The target was a tail assembly protein, with the sequence: MTTNSPVVVTMKDIRACKMCSGGTRDFFRRHNMDWSKFLAEGLPEEQFIATGDAMAMQVVNKARERHGR

The starting binder was a nanobody, numbered sequentially along its chain: QVQLVESGGGLVQAGGSLRLSCAASGFTDPIVAMAWYRQAPGKEREWVAAIVIRYGDTRYADSVKGRFTISRDNAKNTVYLQMNSLKPEDTAVYYCNVNTRVSANTYESYWGQGTQVTVSA

The predicted pose of the binder on its target:
Amino acid sequence: MTTNSPVVVTMKDIRACKMCSGGTRDFFRRHNMDWSKFLAEGLPEEQFIATGDAMAMQVVNKARERHGR
Amino acid sequence: QVQLVESGGGLVQAGGSLRLSCAASGFTDPIVAMAWYRQAPGKEREWVAAIVIRYGDTRYADSVKGRFTISRDNAKNTVYLQMNSLKPEDTAVYYCNVNTRVSANTYESYWGQGTQVTVSA
């Protein structure tokens, strides 16, 4: 079990939640999250959790499922 | 029994400084991140700054970058917002936000009662 590494959220997880791209881009802007870095390598789950946003938590849950967690 | 106690708000003249505190107590689950939001009258709540506890990474809204600093005291489970060079547009109720990991796939978000910051011209 590789449980100590942070889960990395990627665009796969956004798509799994069926979120629109416009709303996702705006969310990143509102929280000053790095869109280019996200597209290139993803972002750690903690950045999403730090928003306190229920939709961000759903995305994190999809990412964790994808990593077997 | 979870408590978030915000303090440090008040009335200050433009160009002045304030330091907000948010003391977190009664948490039994690991705190993942802490943040500050603000809401001005008639406006939507706006994210201001956040800190990721594990790494200490900080992020700031563009409107406050360079003027506000978020920090924490690990020993006290307390997060601070140092606000310098305050402007009238910074007038708002400032809310502390704490996010915990309850289980592998469950997170809880907690909000303080808010502290008023008023910046006069």
């Amino acid at each position: 079990m590789t449980t100590n590494s942070p889960v990395v959220v990627t665009m796969k997880d956004i798509r799994a939640c069926k979120m629109c791209s416009g709303g996702t881009r705006d969310f990143f802007r509102r929280h000053n999250m790095d869109w280019s870095k996200f597209l290139a390598e993803g972002l750690p789950e903690e950045q999403f959790i730090a928003t306190g946003d229920a939709m961000a938590m759903q995305v994190v849950n999809k990412a964790r499922e994808r990593h077997g967690r | 029994q979870v408590q978030l106690v915000e303090s440090g708000g008040g009335l200050v003249q433009a160009g002045g400084s304030l330091r907000l505190s948010c003391a977190a107590s009664g948490f039994t689950d690991p705190i993942v991140a802490m943040a500050w939001y603000r809401q001005a009258p008639g406006k939507e709540r706006e994210w201001v700054a956040a800190i990721v506890i594990r790494y200490g990474d900080t992020r700031y809204a563009d409107s406050v970058k360079g003027r506000f600093t978020i920090s924490r005291d690990n020993a006290k489970n307390t997060v601070y917002l140092q606000m310098n060079s305050l402007k009238p547009e910074d007038t708002a109720v400032y809310y502390c936000n704490v996010n915990t990991r309850v289980s592998a796939n469950t997170y809880e978000s907690y909000w303080g009662q808010g502290t008023q910051v008023t910046v006069s011209a």

All structures and binding effects described here are model predictions, and none is an experimental finding.

Step 1 changed the binder's tyrosine 107 to glutamate, and the resulting complex was predicted to bind less tightly than the running best, at that point the starting design. In CDR3, Tyr107 had rested against the target's Ile49, Met57 and Val60, whereas the variant could not be placed reliably on the target. A negative charge was probably a poor match for that hydrophobic patch, and the edit was dropped.

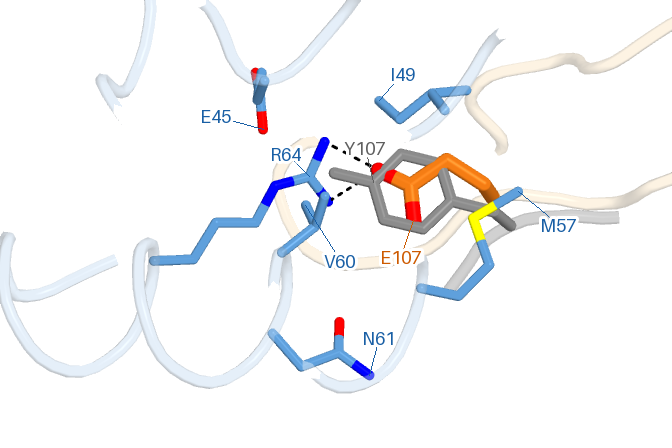
Tyrosine 107 (old side chain, gray) to glutamate (new side chain, orange), with target residues Glu45, Ile49, Met57, Val60, Asn61 and Arg64 in blue. Here and below, any dashes link polar atoms that lie close in one sampled model; the text counts only contacts that most of the models share.

For step 2, valine 102 to proline, the predicted change in binding was a decrease. Neither residue at this CDR3 position made a lasting contact with the target, but the hydrogen bond from the backbone of the binder's Asn105 to the target's Asn61 disappeared. Proline restricts the backbone, so it may have bent the loop away from the shape that supported that bond. Valine stayed.

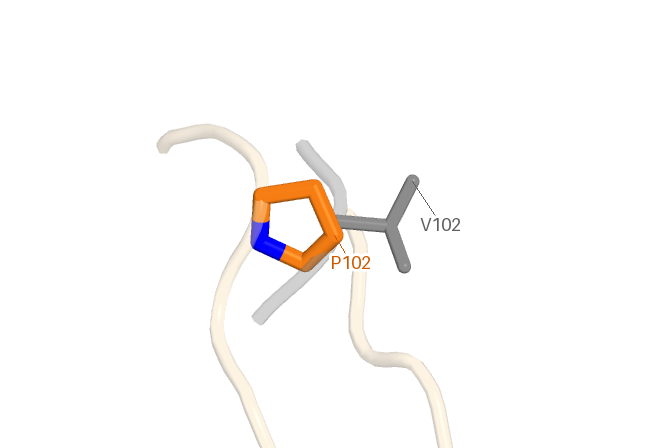
Valine 102 to proline, with no target residue near enough to draw.

With aspartate 29 to serine in step 3, the binder's predicted affinity stayed about where it was. This CDR1 position had no steady partner on the target before or after the edit. Elsewhere, the binder's Arg54 lost its hydrogen bond to the backbone of the target's Asn4, which suggested that this bond contributed little. The edit was not carried forward.

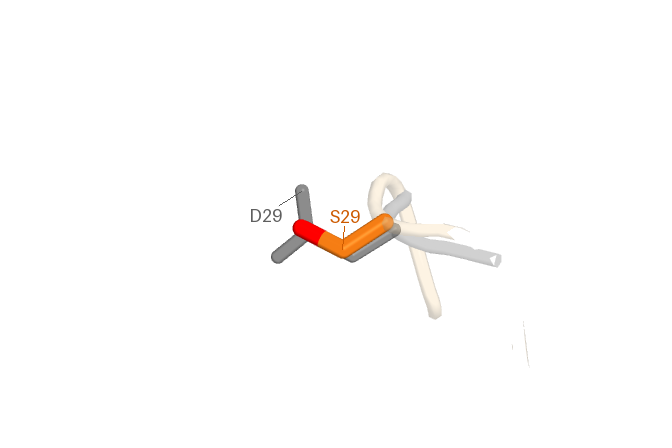
Aspartate 29 to serine, with no target residue close enough to show.

Step 4 changed tyrosine 55 to aspartate, and in silico the variant's affinity improved over the running best. Tyr55, in CDR2, had leaned on the target's Pro6, while Asp55 made no consistent contact. The binder's neighboring Arg54 took up the packing against Pro6 and gave up its bond to the target's Asn4 backbone. Further away, the binder's Tyr107 gained a hydrogen bond to the target's Asn61 and lost touch with Val60. The benefit may therefore have come indirectly, through these rearrangements. This variant became the running best.

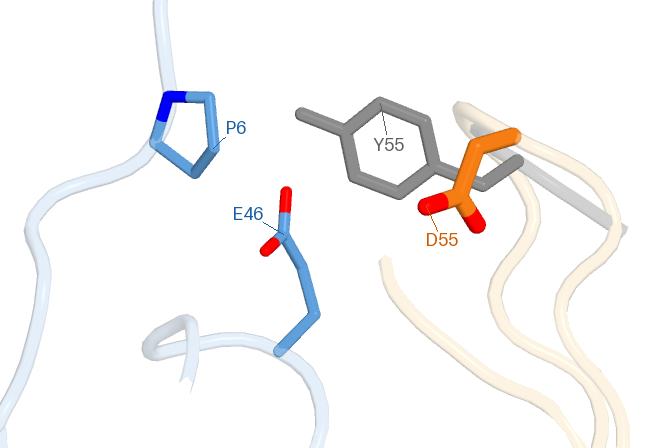
Tyrosine 55 to aspartate, shown with the target's Pro6 and Glu46.

Step 5 changed tyrosine 107 to glutamine, giving a complex predicted to bind more tightly than the running best. Like the tyrosine, Gln107 lay against the target's Ile49 and Met57 and hydrogen-bonded to Asn61, so the contacts alone did not explain the gain. The aromatic ring was evidently dispensable. Glutamine is close to glutamate in shape but is neutral and can donate hydrogen bonds, which pointed to charge as the likely trouble in step 1, although that variant also lacked Asp55. The running best now carried both Asp55 and Gln107.

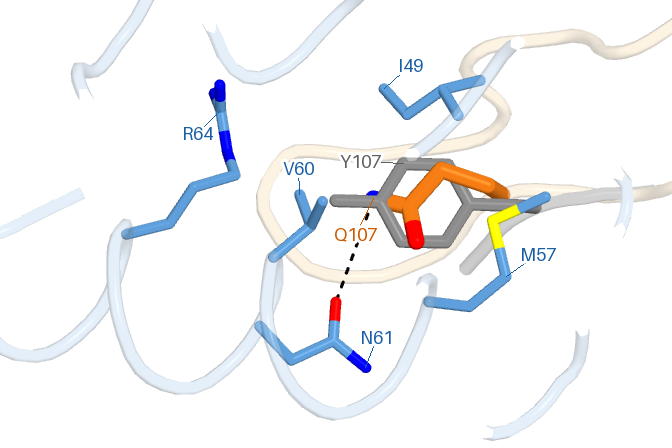
Tyrosine 107 to glutamine, shown with the target's Ile49, Met57, Val60, Asn61 and Arg64.

For arginine 59 to serine, in step 6, the computed change in binding was a large decrease. In the running best, Arg59 of CDR2 had hydrogen-bonded to the target's backbone at His31 and Gln47 and had also packed against Gln47. The variant adopted a different pose, in which Ser59 touched the target's Met11 and hydrogen-bonded to Arg15. Serine was probably too short to bridge the original partners, and the new contacts did not make up for them. Arginine was retained.

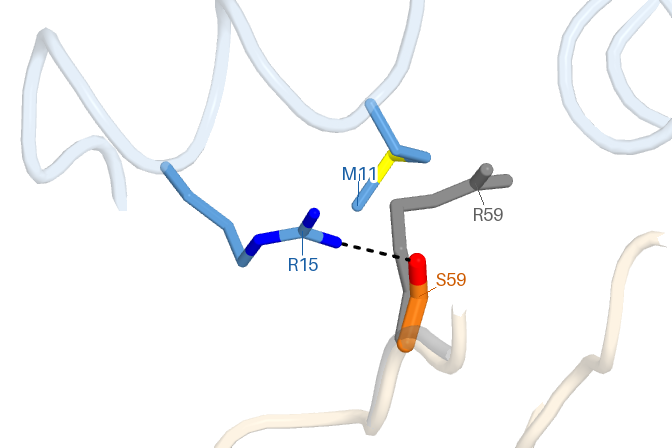
Arginine 59 to serine, with the old binder laid onto the new pose and the target's Met11 and Arg15 drawn.

With serine 109 to leucine in step 7, the modelled affinity fell sharply. Ser109, in CDR3, had only grazed the target's Gly52, and the leucine variant had no dependable binding pose. So light a contact did not necessarily mean there was space to fill: the larger, nonpolar side chain may have crowded the target or disturbed the binder's own loop. The edit was discarded.

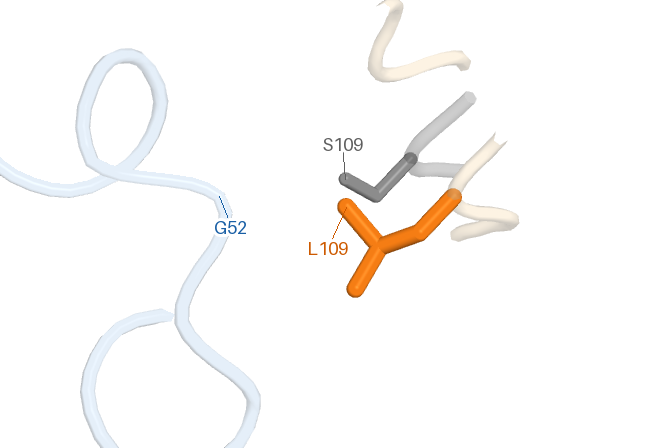
Serine 109 to leucine, shown with the target's Gly52.

Step 8 changed alanine 33 to serine, and in silico the affinity declined steeply relative to the running best. The methyl group of Ala33, in CDR1, had sat against the target's Ala50. With serine there, the binder's placement became uncertain. A hydroxyl is costly to bury without a hydrogen-bond partner, which could explain why such a small edit mattered at this nonpolar contact. Alanine stayed.

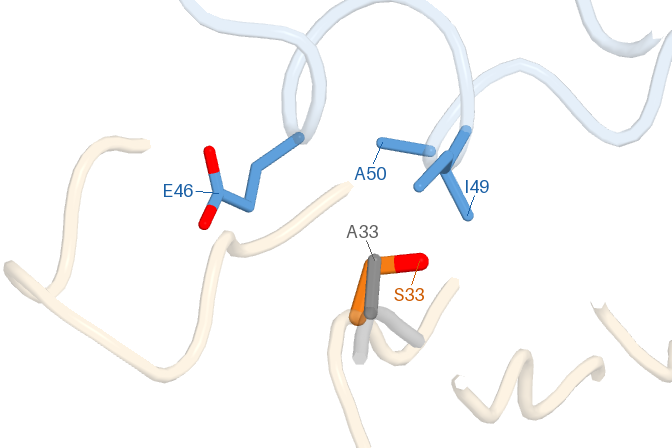
Alanine 33 to serine, shown with the target's Glu46, Ile49 and Ala50.

Step 9 changed asparagine 105 to tyrosine, and the complex was predicted to bind about as tightly as the running best. Asn105, in CDR3, had bonded to the target's Asn61 through its backbone. Tyr105 preserved that hydrogen bond, lay against the target's Asn61, Arg64, Glu65 and Arg69, and added a hydrogen bond to the Arg69 backbone. The extra contacts brought no clear benefit, perhaps because they involved flexible polar residues at the end of the target chain. The edit was not adopted.

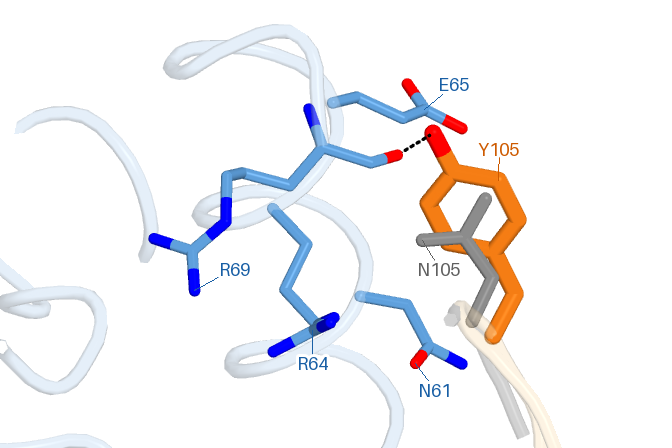
Asparagine 105 to tyrosine, shown with the target's Asn61, Arg64, Glu65 and Arg69.

For step 10, asparagine 99 to histidine, the predicted effect on binding was a large loss. Asn99, in CDR3, had hydrogen-bonded to the backbone of the target's Ile49 while nestling against Ile49 and Met57. No well-defined complex emerged for the histidine variant. Its bulkier ring probably could not fit the same space and still reach the backbone at a suitable angle. The running best was unchanged.

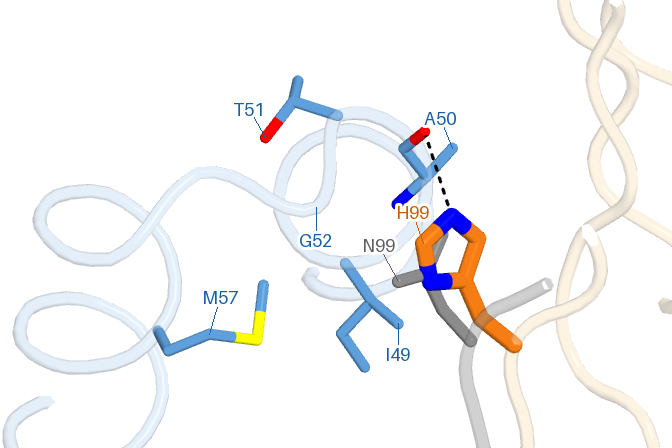
Asparagine 99 to histidine, shown with the target's Ile49, Ala50, Thr51, Gly52 and Met57.

With valine 52 to histidine in step 11, the expected affinity dropped far below that of the running best. Val52, in CDR2, had packed against the target's Glu46, and the variant could not be positioned with confidence. Although histidine can pair with a carboxylate, this site seemed to prefer a compact nonpolar group beside the glutamate. Valine was kept.

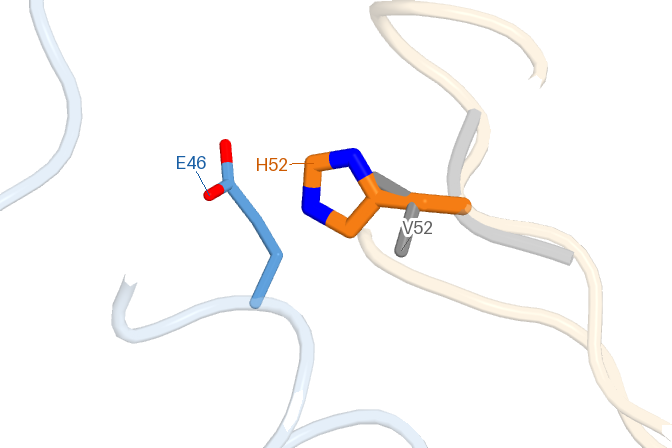
Valine 52 to histidine, with the variant laid onto the earlier design's pose and the target's Glu46 drawn.

Step 12 changed asparagine 105 to tryptophan, and in silico the variant's affinity declined greatly. Asn105 had supplied a backbone hydrogen bond to the target's Asn61, but the variant's pose was too uncertain to assign contacts. Since tyrosine had been tolerated here, an aromatic ring as such was unlikely to be the problem. The wider indole may have exceeded the available room or altered the loop's shape. The edit was dropped.

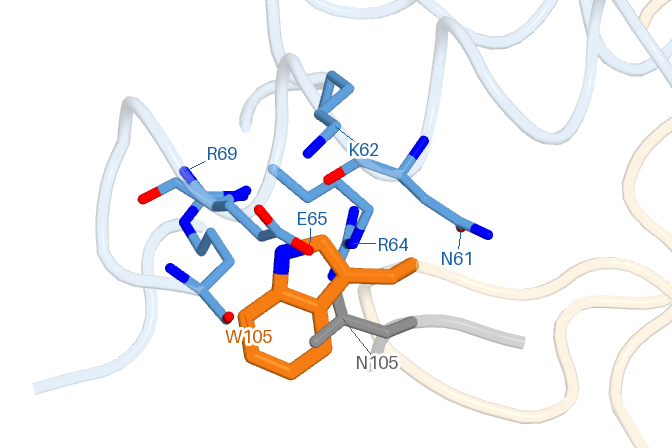
Asparagine 105 to tryptophan, overlaid on the earlier design's pose, with the target's Asn61, Lys62, Arg64, Glu65 and Arg69.

Step 13 changed serine 109 to histidine, giving a complex predicted to bind far less tightly than the running best. Where serine had brushed the target's Gly52, histidine left the binder without a reliable placement. Both a nonpolar and a polar replacement had now fared badly, so their shared bulk was the more plausible cause. Serine stayed.

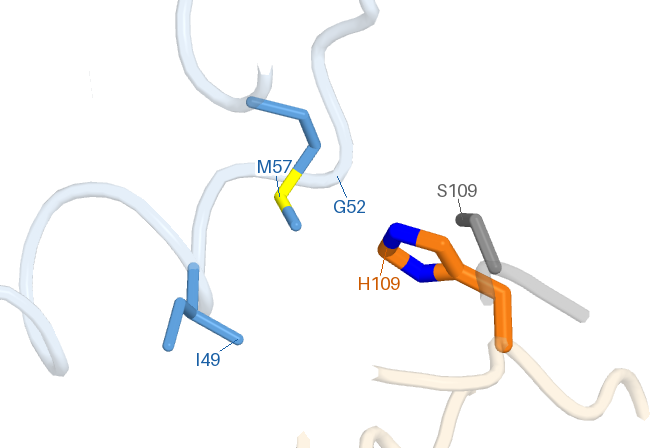
Serine 109 to histidine, shown with the target's Ile49, Gly52 and Met57.

For arginine 54 to alanine, in step 14, the modelled change in binding was a steep decrease. In the running best, Arg54 of CDR2 had rested on the target's Pro6 and formed a salt bridge with Glu46. The alanine variant yielded no trustworthy pose, probably because a methyl group offered neither the reach for the packing nor the charge for the salt bridge. The edit was not kept.

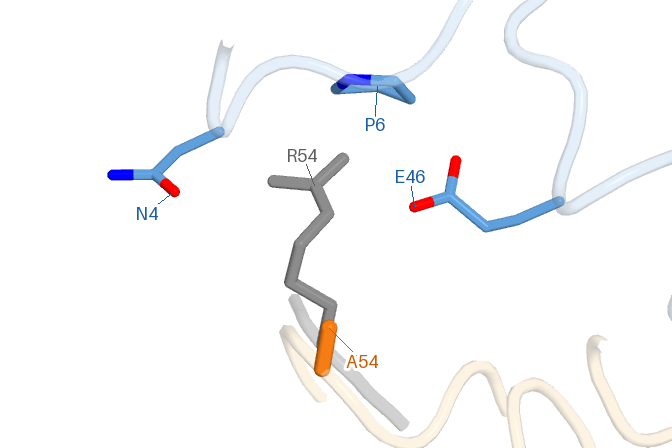
Arginine 54 to alanine, overlaid on the earlier design's pose, with the target's Asn4, Pro6 and Glu46.

With arginine 59 to leucine in step 15, the binder's predicted affinity fell a long way. Arg59 had bonded to the backbone of the target's His31 and Gln47, and the leucine variant's position on the target was unresolved. Leucine has hydrocarbon bulk for packing but no side-chain hydrogen-bond donor. Taken with the serine result, this suggested that the position needed both length and a donating tip. Arginine remained.

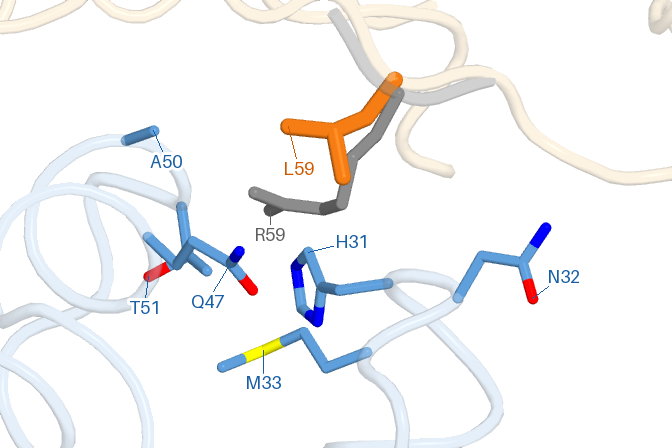
Arginine 59 to leucine, overlaid on the earlier design's pose, with the target's His31, Asn32, Met33, Gln47, Ala50 and Thr51.

Step 16 changed asparagine 99 to alanine, and in silico the affinity was far below that of the running best. Ala99 still touched the target's Ile49, but the hydrogen bond to that residue's backbone and the packing against Met57 were gone. With both a smaller and a larger side chain disfavored, asparagine appeared to offer a particular combination of size and bonding geometry. It was retained.

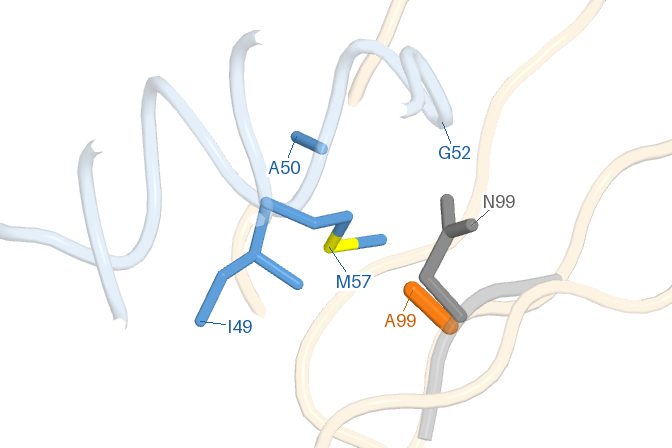
Asparagine 99 to alanine, shown with the target's Ile49, Ala50, Gly52 and Met57.

Step 17 changed arginine 54 to aspartate, and the complex was predicted to bind much less tightly than the running best. The edit removed the side chain that had engaged the target's Pro6 and Glu46, and no convincing pose remained. Repulsion between aspartate and Glu46 may have contributed, but alanine had also fared very poorly, so losing arginine could have been enough. The edit was discarded.

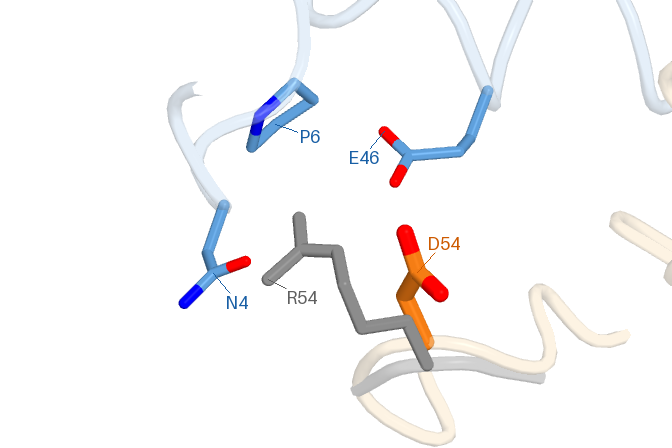
Arginine 54 to aspartate, overlaid on the earlier design's pose, with the target's Asn4, Pro6 and Glu46.

For step 18, valine 52 to asparagine, the computed change in binding was a large decrease. Val52 had lain against the target's Glu46, while the variant had no clear placement. Asparagine is much nearer to valine in size than histidine is, so the two results together suggested that the loss of a branched, nonpolar surface mattered more than added bulk. Valine stayed.

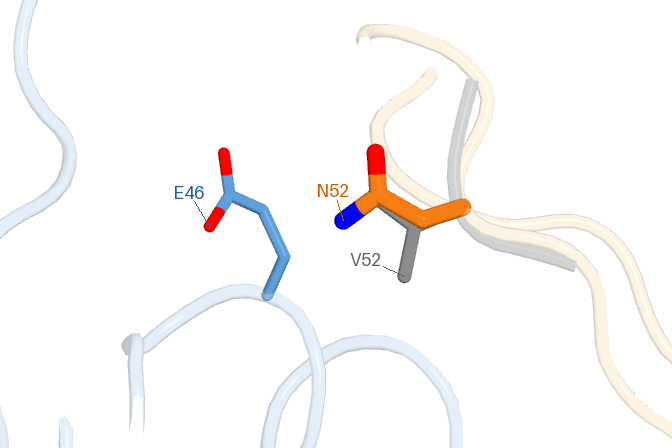
Valine 52 to asparagine, overlaid on the earlier design's pose, with the target's Glu46.

The best design overall came from step 5 and carried two edits, tyrosine 55 to aspartate and tyrosine 107 to glutamine. It was predicted to bind far better than the starting design, with moderate confidence in the modelled interface.

Its sequence was: QVQLVESGGGLVQAGGSLRLSCAASGFTDPIVAMAWYRQAPGKEREWVAAIVIRDGDTRYADSVKGRFTISRDNAKNTVYLQMNSLKPEDTAVYYCNVNTRVSANTQESYWGQGTQVTVSA

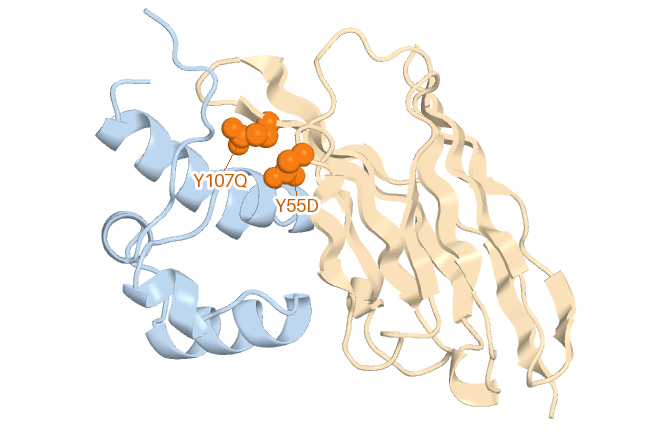
The whole final complex, with the target in pale blue, the binder in pale orange and the edited side chains, Asp55 and Gln107, as orange spheres.

The predictions favored a binder that engaged the target's Glu46, Gln47, Ile49, Ala50 and Met57 with closely fitted side chains. In CDR2, that meant long hydrogen-bond donors: Arg54 for the target's Glu46 and Pro6, and Arg59 for its backbone at His31 and Gln47. Compact nonpolar residues were preferred at binder positions 33 and 52, against the target's Ala50 and Glu46 respectively. In CDR3, the neutral amides Asn99 and Gln107 each combined a hydrogen bond with packing against the target's Ile49 and Met57. Aspartate was favored over tyrosine at binder position 55, apparently indirectly. The binder's framework residues Tyr37, Trp47, Tyr60 and Asp62 met the target around His31 and Asn32, and its Val32, Arg101 and Ala104 also made contacts, but none of these was tested by an edit.

The predictions disfavored shortening the binder's Arg54 or Arg59, placing polar groups at 33 or 52, and resizing Asn99. They also went against a negative charge at 107, proline at 102, tryptophan at 105 and bulky side chains at 109. Added contacts alone, as with tyrosine at 105, were not enough to raise the predicted affinity.